Target, a Fis family transcriptional regulator from Burkholderiaceae: MLLPLSSAKVRALSLENHLALATVRAGGGDLDQISCLIRVVYLAYFMRNETTSGVDLGAYRDAEAVLDACLKRVEQDEPCLLLDQEQRIVERVLALHDEQLAAAPKFRYLEAWEQLQRFVASGKPSPIRALSAG

Starting nanobody, numbered sequentially along the chain: QVQLVESGGALVQPGGSLRLSCAASGFTFSDYSMRWYRQAPGKEREWVATIISGSYLTAYEDSVKGRFTISRDDARNTVYLQMNSLKPEDTAVYYCAKKDDDSSRTKGPLSWGQGTQVTVSS

Nothing here was measured; every structure and every effect on binding is a prediction.

## Round 1: position 102

Carrying tyrosine in place of Asp102, the binder was predicted to bind worse than the starting sequence, which remained the reference, the best design so far. This CDR3 aspartate had no stable contact with the target, and the variant could not be placed reliably, so contacts did not explain the loss.

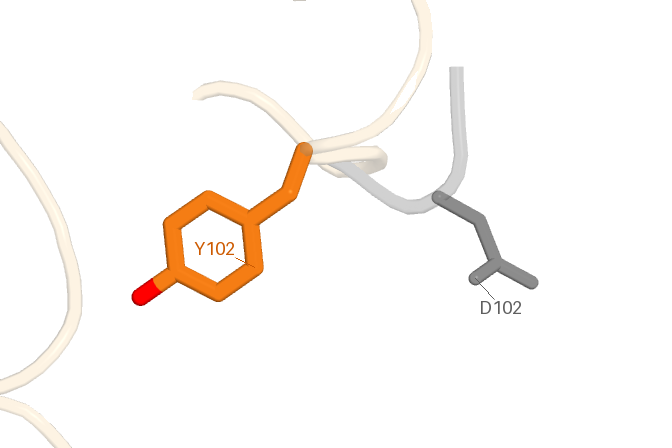
Tyrosine in place of Asp102, overlaid on the reference pose, with the old side chain gray, the new one orange and no target residue (blue in close-ups) near enough to draw. These views use one predicted model apiece and draw its polar contacts as dashes; the text follows the consensus of the predictions, so the two can differ.

## Round 2: position 106

Predicted affinity for the variant with valine in place of Thr106 stayed about the same, and the reference was kept. In CDR3, threonine had rested against target Asp30 and Val74, whereas valine made no lasting contact. Those two contacts probably contributed little.

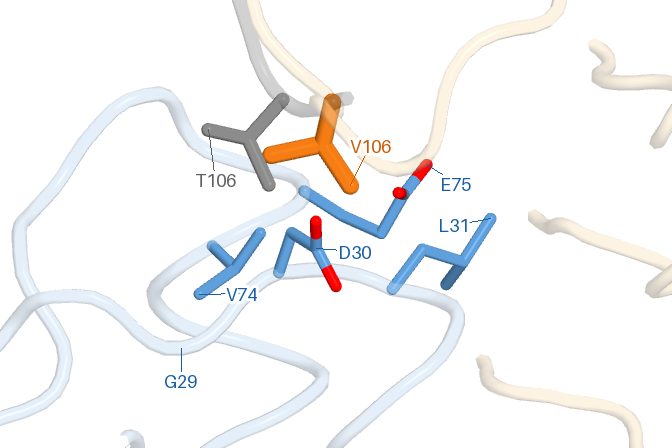
Valine in place of Thr106, with target residues including Asp30 and Val74.

## Round 3: position 33

After receiving valine in place of Ser33, the binder likely bound far more loosely. The CDR1 serine had only grazed target Leu31, and the variant had no dependable pose. Valine branches close to the backbone and may have fitted poorly there.

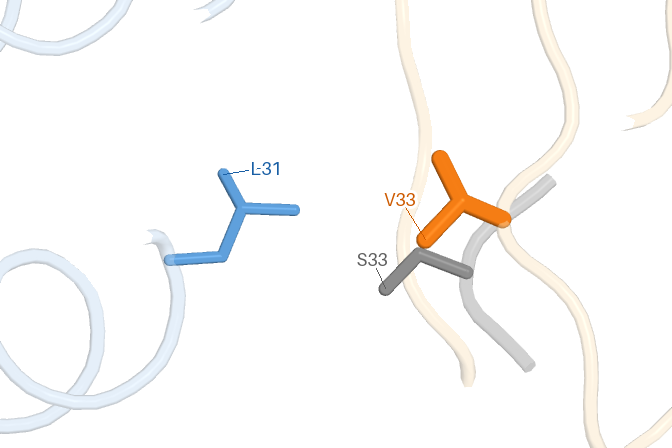
Valine in place of Ser33, beside target Leu31.

## Round 4: position 58

The sequence containing isoleucine in place of Thr58 was predicted to bind more loosely. This CDR2 threonine had no consistent partner on the target, and the variant's placement was uncertain, leaving the cause unknown.

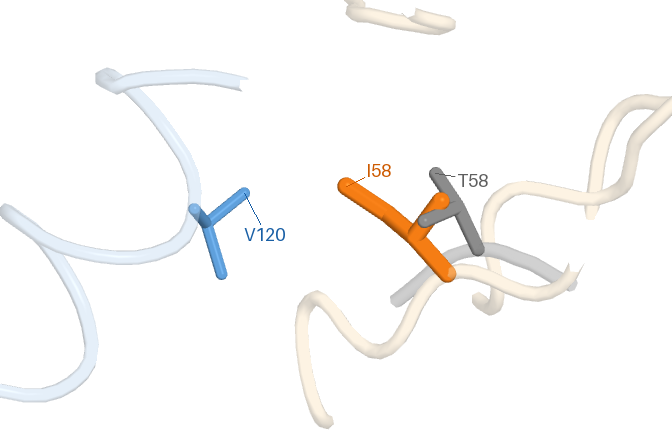
Isoleucine in place of Thr58, with target Val120.

## Round 5: position 59

Valine in place of Ala59 left the binder's modelled hold on the target tighter, and the variant became the reference. The CDR2 alanine had touched only target Leu71. Valine also reached target Lys72, while binder Ile52 gained a contact with Leu71. Two extra methyl groups plausibly filled spare room against this helix.

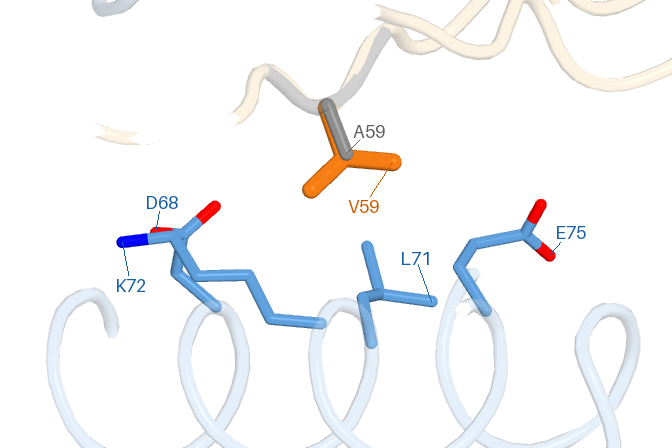
Valine in place of Ala59, with target Asp68, Leu71, Lys72 and Glu75.

## Round 6: position 57

With phenylalanine in place of Leu57, predicted binding was enhanced, and the replacement joined Val59 in the reference. Just beforehand, this CDR2 leucine had lain against target Ser35 and Ile38. Phenylalanine kept both and added Arg39, Tyr42, Leu116, Phe119 and Val120. Its broad ring seemed well suited to spanning this largely hydrophobic helical surface.

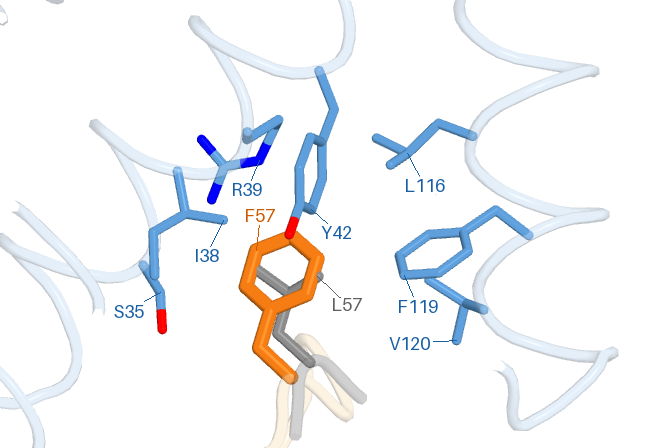
Phenylalanine in place of Leu57, among target Ser35, Ile38, Arg39, Tyr42, Leu116, Phe119 and Val120.

## Round 7: position 56

Carrying tryptophan in place of Tyr56, the binder was expected to bind far worse than the reference. The CDR2 tyrosine had leaned on target Val120. No trustworthy pose emerged for the variant, so a poor fit of the larger ring was only a guess.

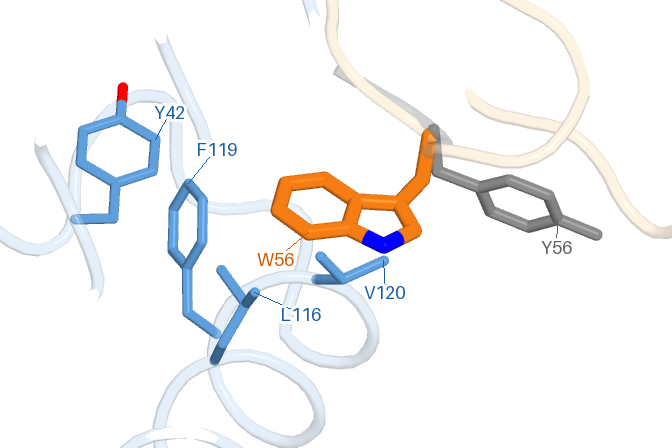
Tryptophan in place of Tyr56, overlaid on the reference pose, with target Tyr42, Leu116, Phe119 and Val120.

## Round 8: position 33

Predicted affinity for the variant with histidine in place of Ser33 went up, making it the new reference. Where serine had scarcely reached target Leu31, histidine packed against it. A compact, polar ring may have supplied that reach while remaining comfortable near acidic target Asp32.

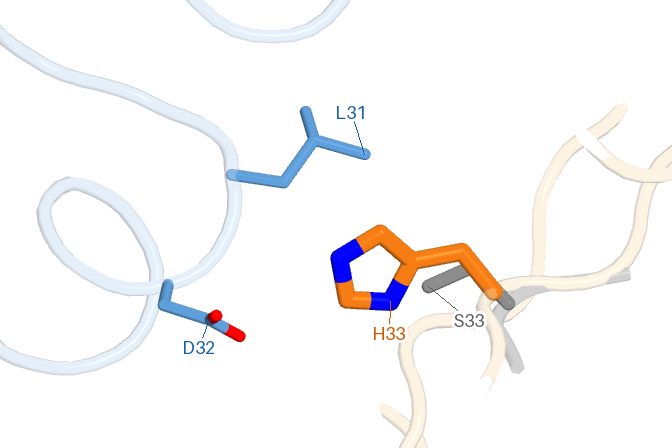
Histidine in place of Ser33, with target Leu31 and Asp32.

## Round 9: position 56

After receiving tryptophan in place of Tyr56, now alongside His33, the binder likely bound far more loosely. Tryptophan kept target Val120 and added Arg39 and Leu116, but binder Phe57 lost Leu116. In CDR3, Lys99 lost its salt bridge to target Asp77, and Arg105 its hydrogen bond to the backbone of target Gly27. Binder Lys65 also came near the like charge of target Lys72. The larger ring apparently gained its contacts at the expense of others.

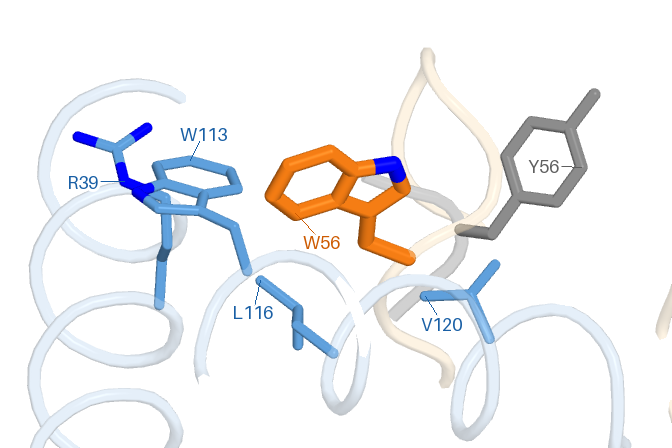
Tryptophan in place of Tyr56, with target Arg39, Trp113, Leu116 and Val120.

## Round 10: position 55

The sequence containing tryptophan in place of Ser55 was computed to bind more loosely. The CDR2 serine had merely brushed target Ser35 and Val120. Tryptophan met target Arg39, Trp113, Leu116 and Val120, and binder His33 gained a hydrogen bond to target Asp32. These gains left the decline unexplained: more contact need not mean a better fit.

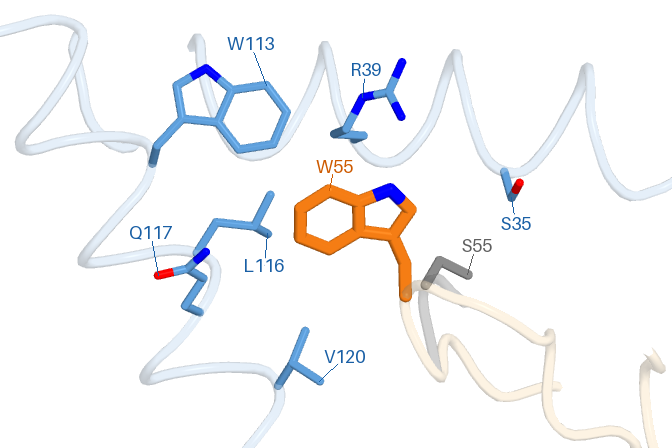
Tryptophan in place of Ser55, with target residues including Arg39, Trp113, Leu116 and Val120.

## Round 11: position 33

Tryptophan in place of His33 left the predicted hold far looser than that of the reference. It reached beyond target Leu31 to Ile34 and Leu71, and the binder shifted. Binder Ile52 lost Leu71, while binder Phe57 traded target Ser35 and Arg39 for Asp68 and Leu71. The added bulk probably pushed CDR2 out of its preferred seat.

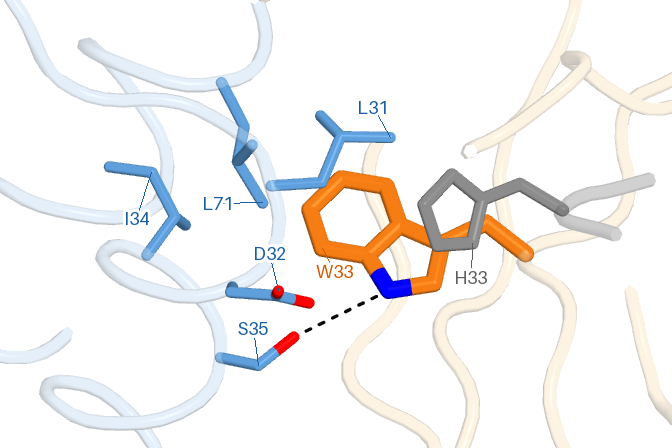
Tryptophan in place of His33, with target residues including Leu31, Ile34 and Leu71.

## Round 12: position 33

With methionine in place of His33, computed binding was greatly reduced. Histidine had sat against target Leu31, but the variant's contacts could not be established. A flexible, nonpolar chain may have been a poor substitute for a flat, polar ring.

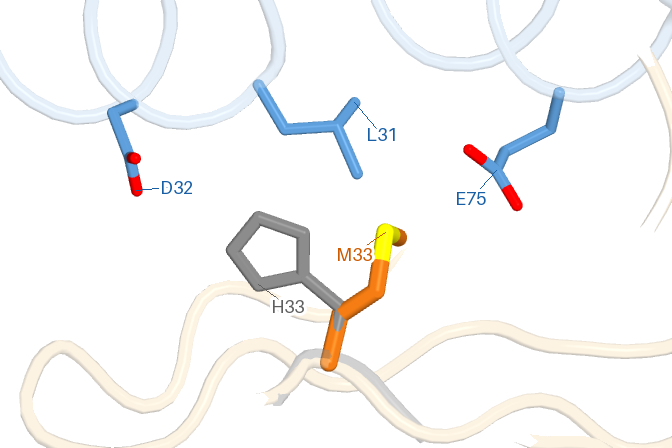
Methionine in place of His33, overlaid on the reference pose, with target Leu31, Asp32 and Glu75.

## Round 13: position 56

Carrying phenylalanine in place of Tyr56, the binder was predicted to bind worse than the reference. The ring still touched target Val120, but the salt bridge from binder Lys99 to target Asp77 disappeared. Only a hydroxyl had been removed, which suggested that it mattered, although the contacts did not reveal how.

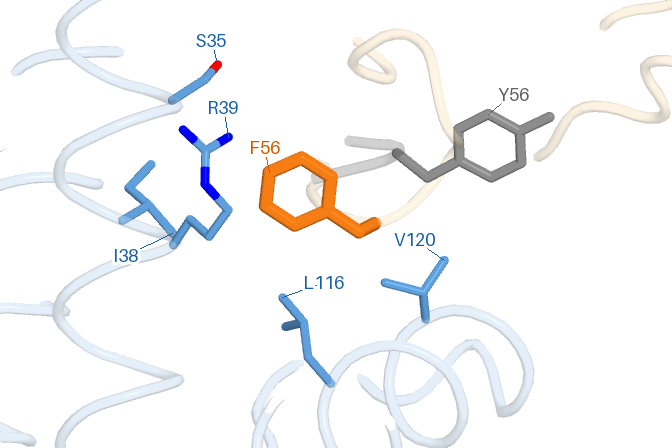
Phenylalanine in place of Tyr56, with target Ser35, Ile38, Arg39, Leu116 and Val120.

## Round 14: position 59

Predicted affinity for the variant with leucine in place of Val59 went down sharply. Leucine kept target Leu71 but lost Lys72. Binder Ile52 and Arg105 lost their packing against target Leu71 and Gly27, respectively, though binder His33 gained a hydrogen bond to target Asp32. Alanine had seemed too small here, and leucine was probably too long.

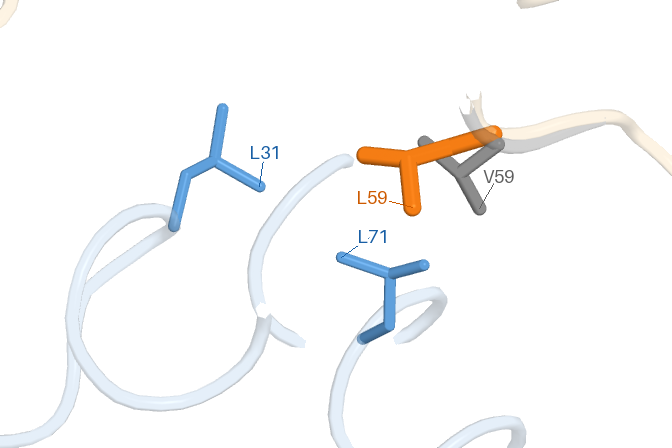
Leucine in place of Val59, with the reference binder overlaid on the new pose near target Leu31 and Leu71.

## Round 15: position 52

After receiving tyrosine in place of Ile52, the binder likely bound much more loosely. Both side chains reached from CDR2 to target Leu31 and Leu71, but binder Arg105 lost its hydrogen bond and packing with target Gly27. A bulky ring with a polar tip may have sat awkwardly against the two leucines and disturbed CDR3.

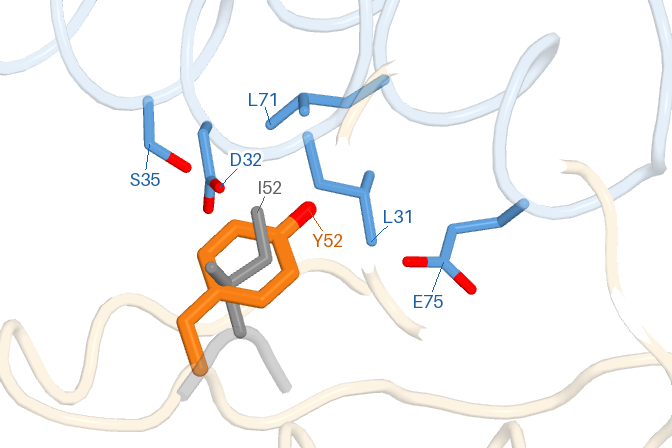
Tyrosine in place of Ile52, with target residues including Leu31 and Leu71.

## Round 16: position 33

The sequence containing valine in place of His33 was predicted to bind far more loosely. The ring that had met target Leu31 was gone, and no convincing pose was found. As in round 3, a short, branched side chain appeared unsuitable here.

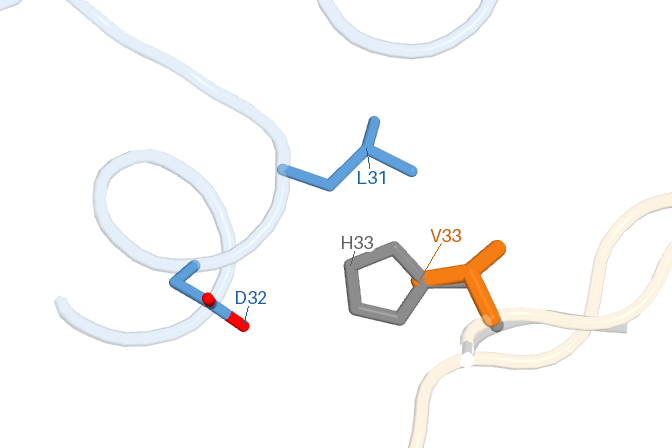
Valine in place of His33, overlaid on the reference pose, with target Leu31 and Asp32.

## What the predictions favored

The best design carried histidine in place of Ser33, phenylalanine in place of Leu57 and valine in place of Ala59, and was predicted to bind far better than the start.

Its sequence: QVQLVESGGALVQPGGSLRLSCAASGFTFSDYHMRWYRQAPGKEREWVATIISGSYFTVYEDSVKGRFTISRDDARNTVYLQMNSLKPEDTAVYYCAKKDDDSSRTKGPLSWGQGTQVTVSS

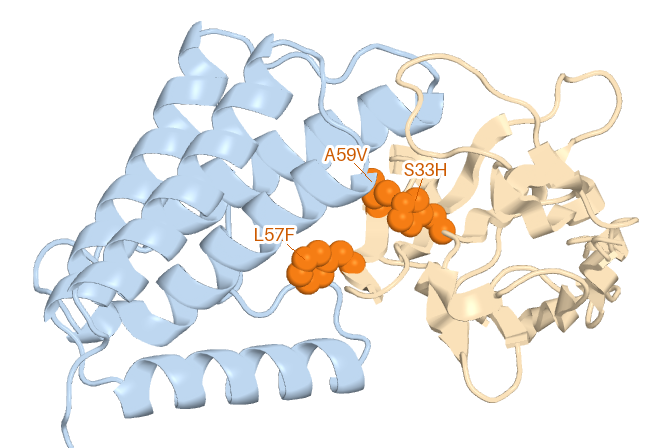
The final complex, with the target pale blue, the binder pale orange and the side chains that differ from the start as orange spheres.

The predictions favored closely fitted hydrophobic packing by CDR2 on the target's helices. That meant an aromatic ring at 57 against target Ile38, Tyr42, Leu116 and Phe119, a small branched residue at 59 against Leu71 and Lys72, an aliphatic one at 52 against Leu31 and Leu71, and tyrosine at 56 against Val120. In CDR1, histidine's compact polar ring was the best partner tried at 33 for target Leu31.

Polar contacts surrounded this core, although no replacement tested them directly. Binder Arg35, Asp62, Lys65 and Lys99 formed salt bridges with target Glu75, Lys72, Asp68 and Asp77, respectively, and binder Thr50 and Arg105 made hydrogen bonds to target Glu75 and the Gly27 backbone. Framework Trp47 lay against target Lys72 and Glu75.

The predictions disfavored further bulk at binder positions 33, 52, 55, 56 and 59, nonpolar chains at 33, and removal of the Tyr56 hydroxyl. Isoleucine at 58 and tyrosine at 102 also fared poorly, for unclear reasons. Larger side chains were favored only where they added packing while leaving the rest of the interface in place.